The target, an unannotated protein from an Actinomycetes bacterium: MPEPAPAPLAPSDPHRLGQAVGQLGMFSKRAGRICFGIVGALLDGDEVVDVLVQGRFGGEDGVAVATDRRVLFVNDREWKPDVQSLPYVHGLVVKGWQNDRTASLIFEFEGRTTTIEQIGDRELAQRVAALVRTRVA

The starting binder, a nanobody, numbered sequentially rather than by an antibody scheme: QVQLQESGGGLVQAGGSLRLSCAGSGRNSPLTRVAWFRQAPGKEREFVSSILWIEGYTVYRDSVKGRFTIARDNAANAVYLQMNSLKPEDTAVYYCAALDLSTMQDYWGQGTQVTVSS

Modelled complex:
Amino acid sequence: MPEPAPAPLAPSDPHRLGQAVGQLGMFSKRAGRICFGIVGALLDGDEVVDVLVQGRFGGEDGVAVATDRRVLFVNDREWKPDVQSLPYVHGLVVKGWQNDRTASLIFEFEGRTTTIEQIGDRELAQRVAALVRTRVA
Amino acid sequence: QVQLQESGGGLVQAGGSLRLSCAGSGRNSPLTRVAWFRQAPGKEREFVSSILWIEGYTVYRDSVKGRFTIARDNAANAVYLQMNSLKPEDTAVYYCAALDLSTMQDYWGQGTQVTVSS
């Protein structure tokens, strides 16, 4: 049998971040563009993104990224971004609400809260909440 | 270790121009943010402008928009700040800073004086 030719290099999607970004609406892709780059730099080398949402975090455009090990929050600021990391541990609670335009997610752990608001992709917000509840049960 | 060296400061009349340079600002990370800050006597240090090295995304303090331009020079491994239509209120020590977004580690230069006379 002849030796197979080496496969051409496929476009890389480290962490499957690009696939997750592709699920966002057009406004969210635009508003979150810088945050996606920052997230890519902060993920562990073998970390995999399942789903993310774009909204307002810490009063700025931001993202909440549900990965195989945590929810990572990042915003876009003029200098240093805010970053919060919430590993999937027992006692982490996620709450959500939505109206006909946007959703919000509130994460609570040991009396502290982390919130992302004005999420335009409401179905993705529901997927984040469901995933977190499954992984912390 | 990142070392940053500012240059290009000086004395200029109002309405004039200066170009500041920050050598050593763009190495060691695919995601590096480089910024200029300034500090006038008796005031807190304030943000002036930033650029995300690899993508070229820029941010400006409102009071300098349209007058200042931040840009990178990949060949020189440097960032510069072109300052036009200078005003006396732009008088300050200007600092270059670099932030590695993968580690959140920042590095600062020693500053260069800009003085704008009336």

The site joins a target helix, R33 to L42, with a loop around W79. The binder's CDR2 meets the helix, while its R33, A35, F37, A97 and L99 surround the tryptophan. All structures and binding changes here are computed predictions, not measurements.

What is the verdict on T32Q, in CDR1? Predicted to be neutral. Threonine has no steady partner, whereas glutamine rests against target A41. CDR2 gains some contacts but loses others, including the salt bridge from binder E55 to target R33, so the changes may cancel. The start remains the running best.

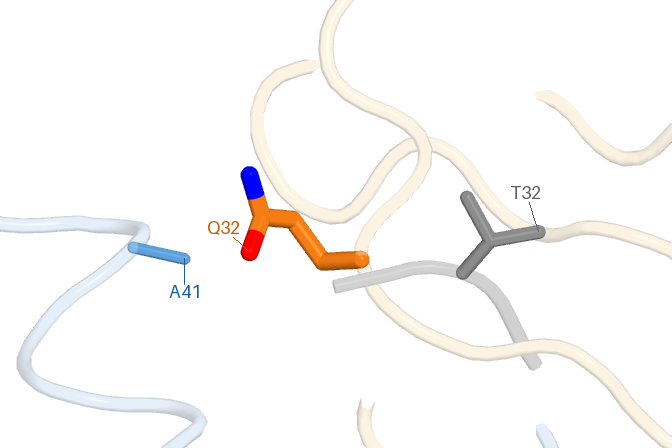
T32Q beside target A41, with the old side chain gray, the new one orange and target residues blue. Each close-up shows one of several predicted models, with close polar atoms joined by dashes; the description keeps to bonds found in a majority of the models.

In short, what is the expected effect of Y57A, in CDR2? Essentially none, so it is not kept. Tyrosine lies against target I34 and alanine only grazes it, suggesting that the ring contributes little.

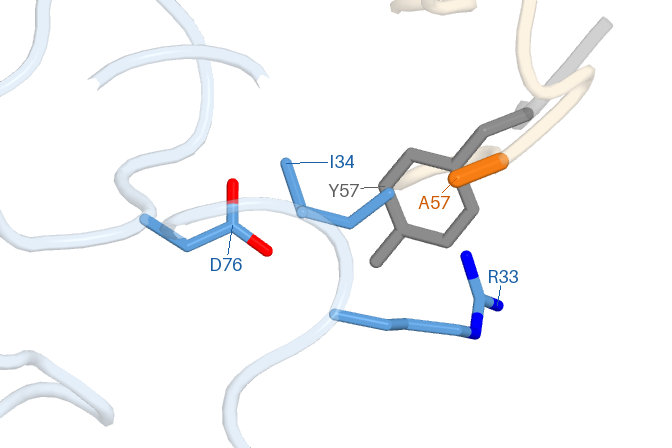
Y57A with target R33, I34 and D76.

Does R33E, in CDR1, outperform the running best? No, it is predicted to underperform. The binder's arginine forms a salt bridge with target D76 and hydrogen bonds to the R77 and W79 backbone. Glutamate loses these, though it still touches W79 and bonds to the K80 backbone. A negative charge probably sits poorly near the target's acidic D76 and E78.

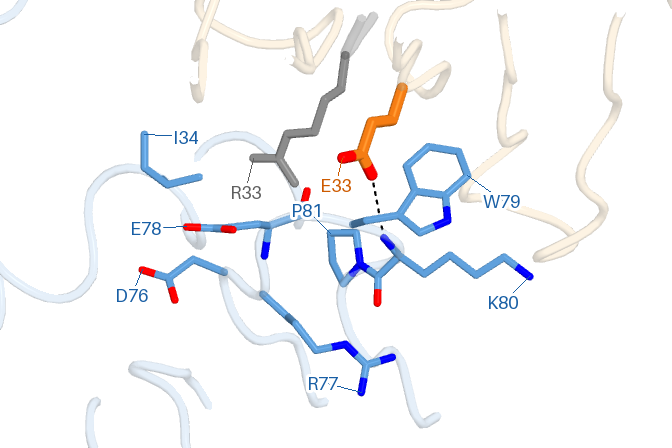
R33E with target I34 and D76 through P81.

What is the verdict on L52I, in CDR2? Neutral in the prediction, and not kept. Isoleucine settles against target I34, which leucine only brushes, but binder V59 loses contact with target E78, perhaps offsetting the gain.

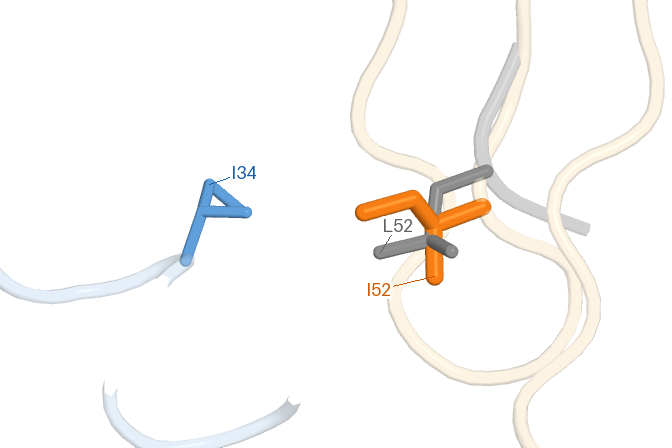
L52I beside target I34.

Briefly, how should L52N affect binding? No effect is expected, and leucine stays. Asparagine likewise hardly reaches target I34, which may be why a polar side chain is tolerated in this pose.

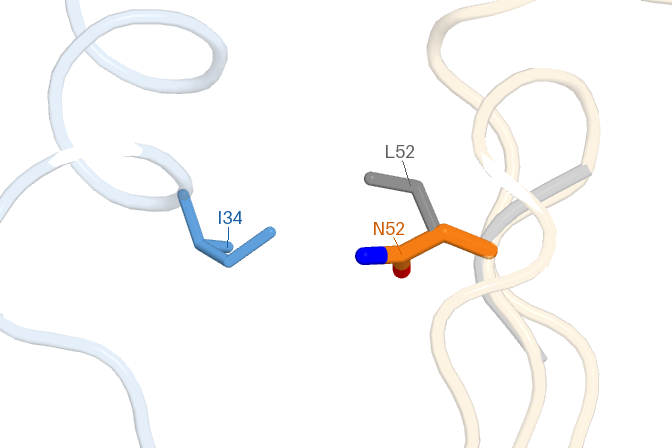
L52N beside target I34.

Does L101I, in CDR3, beat the running best? No, they are predicted to perform alike. The side chain moves from target P81 to I38, apparently an even exchange of hydrophobic contacts.

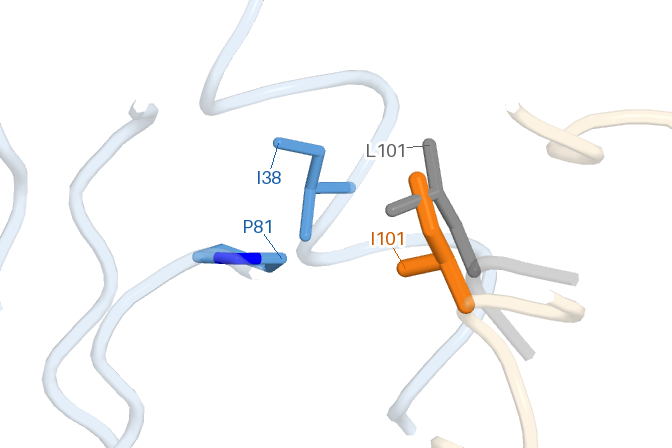
L101I with target I38 and P81.

What is the verdict on L52I, E55N and Y57A together? Predicted to be beneficial, and this becomes the running best. N55 trades the salt bridge with target R33 for a hydrogen bond to its backbone and contact with G37. I52 lies against target I34 and G37, and A57 against target R33 and I34. Binder I54 and V59 also join the helix, while S50 and V59 release target E78.

Smaller side chains may let CDR2 approach the helix where glycines leave it exposed. L52I and Y57A are each neutral alone, but E55N is untested alone, so the credit belongs to the combination.

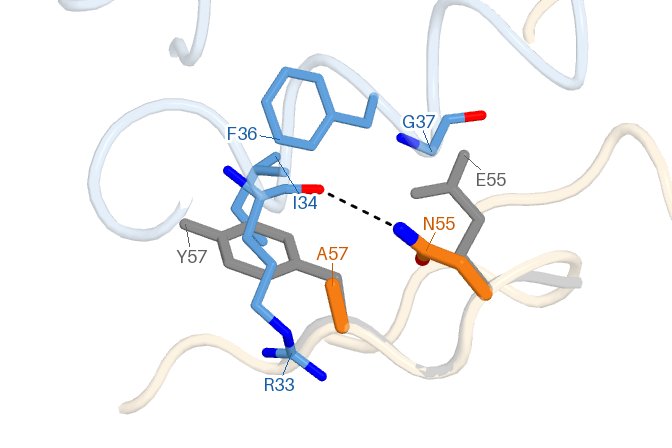
E55N and Y57A with target R33, I34, F36 and G37, the old binder laid onto the new pose.

What effect is expected from I54H and A57D in CDR2, with D106Y in CDR3? Greatly diminished predicted binding. In the running best, I54 and A57 touch the helix, while D106 hydrogen bonds to target W79 and pairs with the charge of K80. The variant cannot be placed reliably. Added polarity at the helix and loss of the salt bridge are plausible causes that this trial cannot separate.

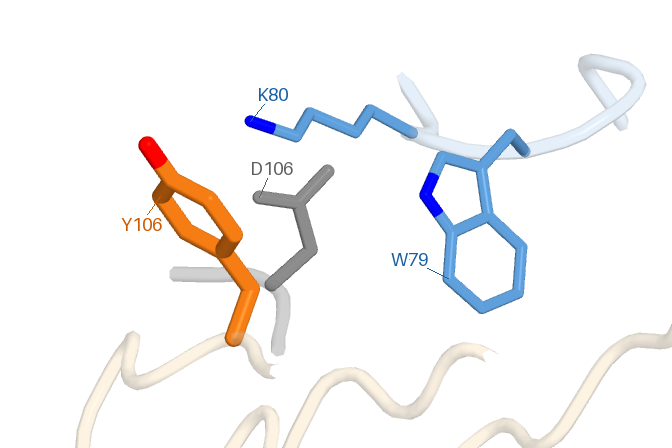
D106Y with target W79 and K80, the variant laid onto the earlier design's pose.

Does V34I, in CDR1, outperform the running best? No, its predicted binding is weaker. Both side chains scarcely reach target W79, yet binder I54 loses target G37 and G40, and I52 shifts from target I34 to I38. The extra bulk may disturb CDR2 indirectly.

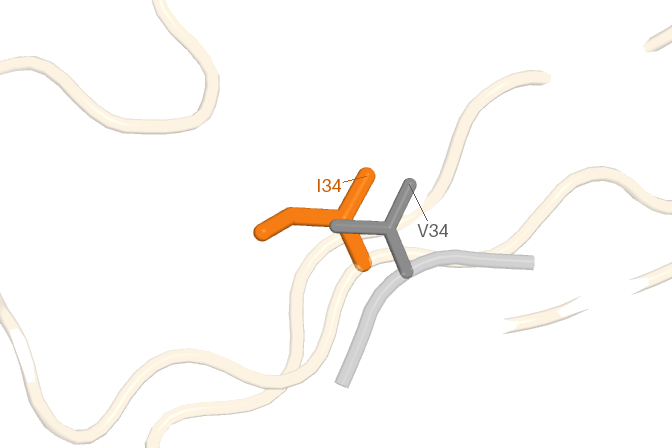
V34I, with no target residue close enough to draw.

What is the verdict on R33G and A35Y in CDR1, with A98D in CDR3? Predicted to be severely detrimental. Beforehand, binder R33 bonds to the target loop's backbone, A35 sits against W79 and A98 skims it. No dependable pose emerges afterward. Losing those bonds, crowding the tryptophan or adding a charge nearby could each contribute.

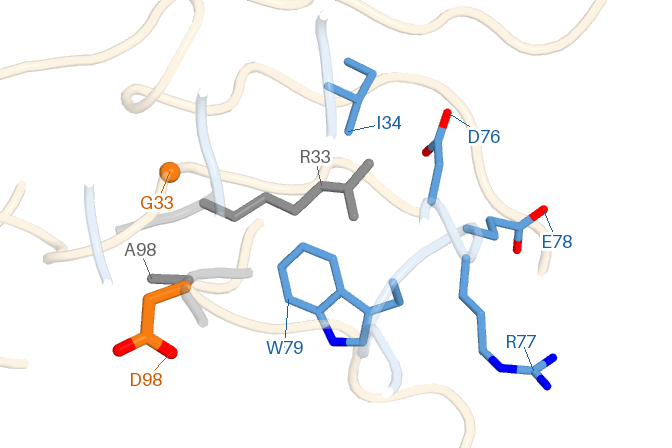
R33G and A98D with target I34 and D76 through W79, the variant laid onto the earlier design's pose.

How should L31F in CDR1, with I52L and W53L in CDR2, affect binding? They are expected to diminish it. F31 loses leucine's contact with target A41, and position 53 has no steady partner either way. L52 keeps target I34 and G37 and adds I38, but binder I54, A57 and V59 lose some helix contact. No single substitution can be blamed.

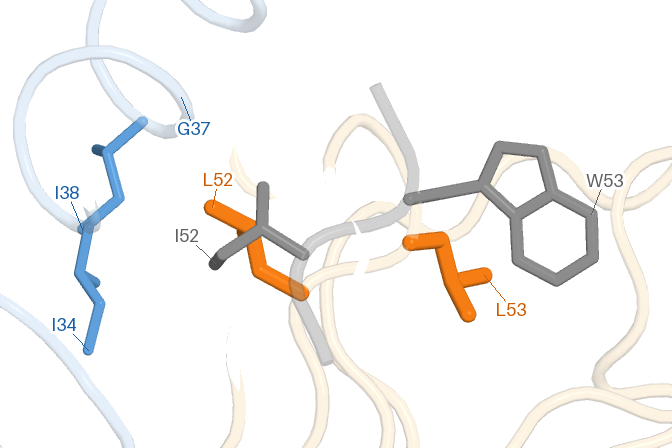
I52L and W53L with target I34, G37 and I38.

Does S102M, in CDR3, beat the running best? No, it is predicted to underperform. Methionine, like serine, only brushes target L42. Meanwhile binder I54 leaves target G37 and G40, as with V34I, suggesting an indirect cost at the helix.

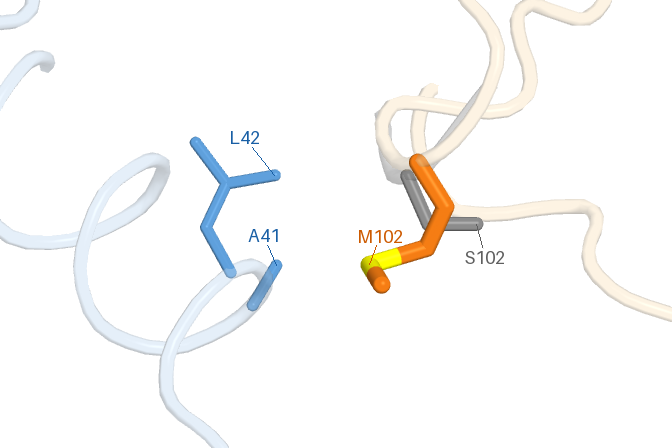
S102M with target A41 and L42.

What is the verdict on A35F? Strongly detrimental in the prediction. Phenylalanine still touches target W79, and binder W108 joins it, but binder R33 loses both its contact with W79 and its hydrogen bonds to the R77 and W79 backbone. The ring probably takes up room that the target loop needs.

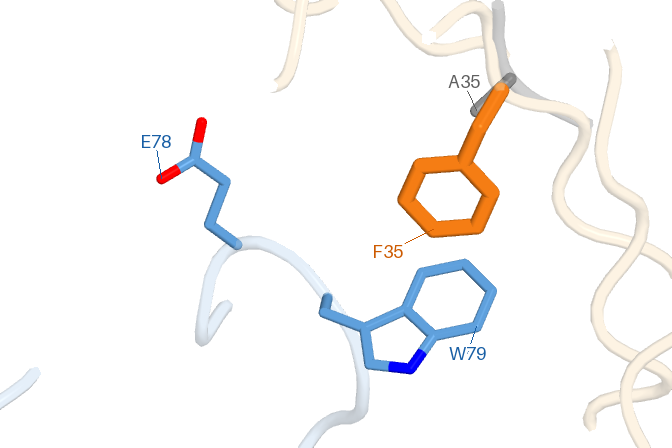
A35F with target E78 and W79.

In short, what is the expected effect of R33K in the binder? It is expected to enhance binding, and it joins the running best. Lysine keeps arginine's contact with target W79 and its bonds to the R77 and W79 backbone, and also bonds to the E78 backbone. Binder W108 reaches W79 too. Lysine's compact charged tip may fit among the loop's carbonyls better than arginine's broad, flat group, offering hydrogens that glutamate cannot.

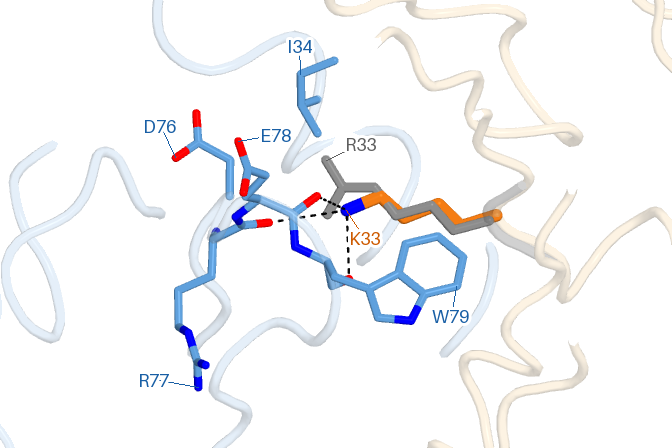
R33K with target I34 and D76 through W79.

Does A98M outperform the running best? No, it is predicted to bind less well. Methionine makes little more of target W79 than alanine does, both just skimming it, and binder N55 loses contact with target G37. The contacts offer no clear explanation beyond that loss.

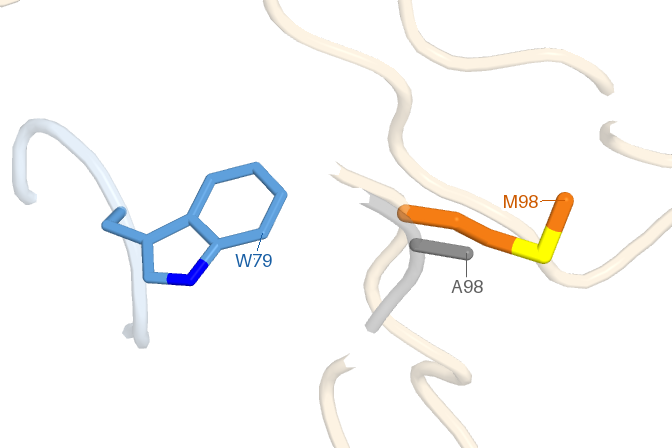
A98M beside target W79.

What is the verdict on T32Q in the current running best? Predicted to be beneficial, and it is kept. Threonine has no steady partner and glutamine merely grazes target A41, while binder L31 and L101 lose A41 and W108 lets go of target W79. These contacts do not explain the gain. The same substitution is neutral in the starting design, so its effect appears to depend on the surrounding sequence.

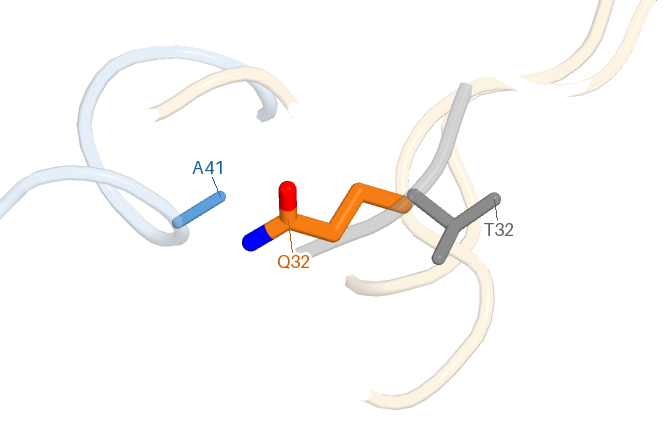
T32Q beside target A41.

The best design overall carries T32Q, R33K, L52I, E55N and Y57A, and is predicted to bind far better than the start: QVQLQESGGGLVQAGGSLRLSCAGSGRNSPLQKVAWFRQAPGKEREFVSSIIWINGATVYRDSVKGRFTIARDNAANAVYLQMNSLKPEDTAVYYCAALDLSTMQDYWGQGTQVTVSS

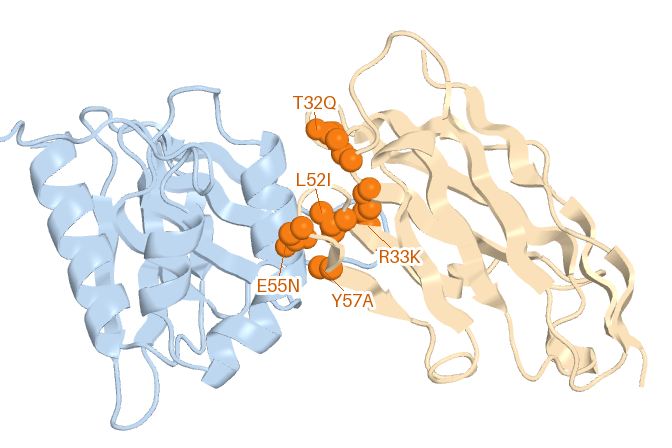
The final complex, with the target pale blue, the binder pale orange and side chains that differ from the start as orange spheres.

What does this target want from a binder? At its loop, the predictions favor a positive hydrogen bond donor at binder position 33, preferably lysine, facing the backbone from R77 to W79. Target W79 is enclosed by the binder's small A35 and A97 and hydrophobic F37 and L99. Acidic D106 pairs with target K80, F47 meets target E78, and L101 and M104 cover target P81.

At the helix, the predictions favor a close-fitting CDR2, with I52, N55 and A57 as a set, I54 over target G37 and G40, and V59 against target I34. Glutamine at binder position 32 is favored with the other kept substitutions in place. The binder changes to avoid are an acid at 33, an aromatic ring at 35, and extra bulk at 34, 98 or 102, where even side chains that hardly meet the target can weaken predicted binding.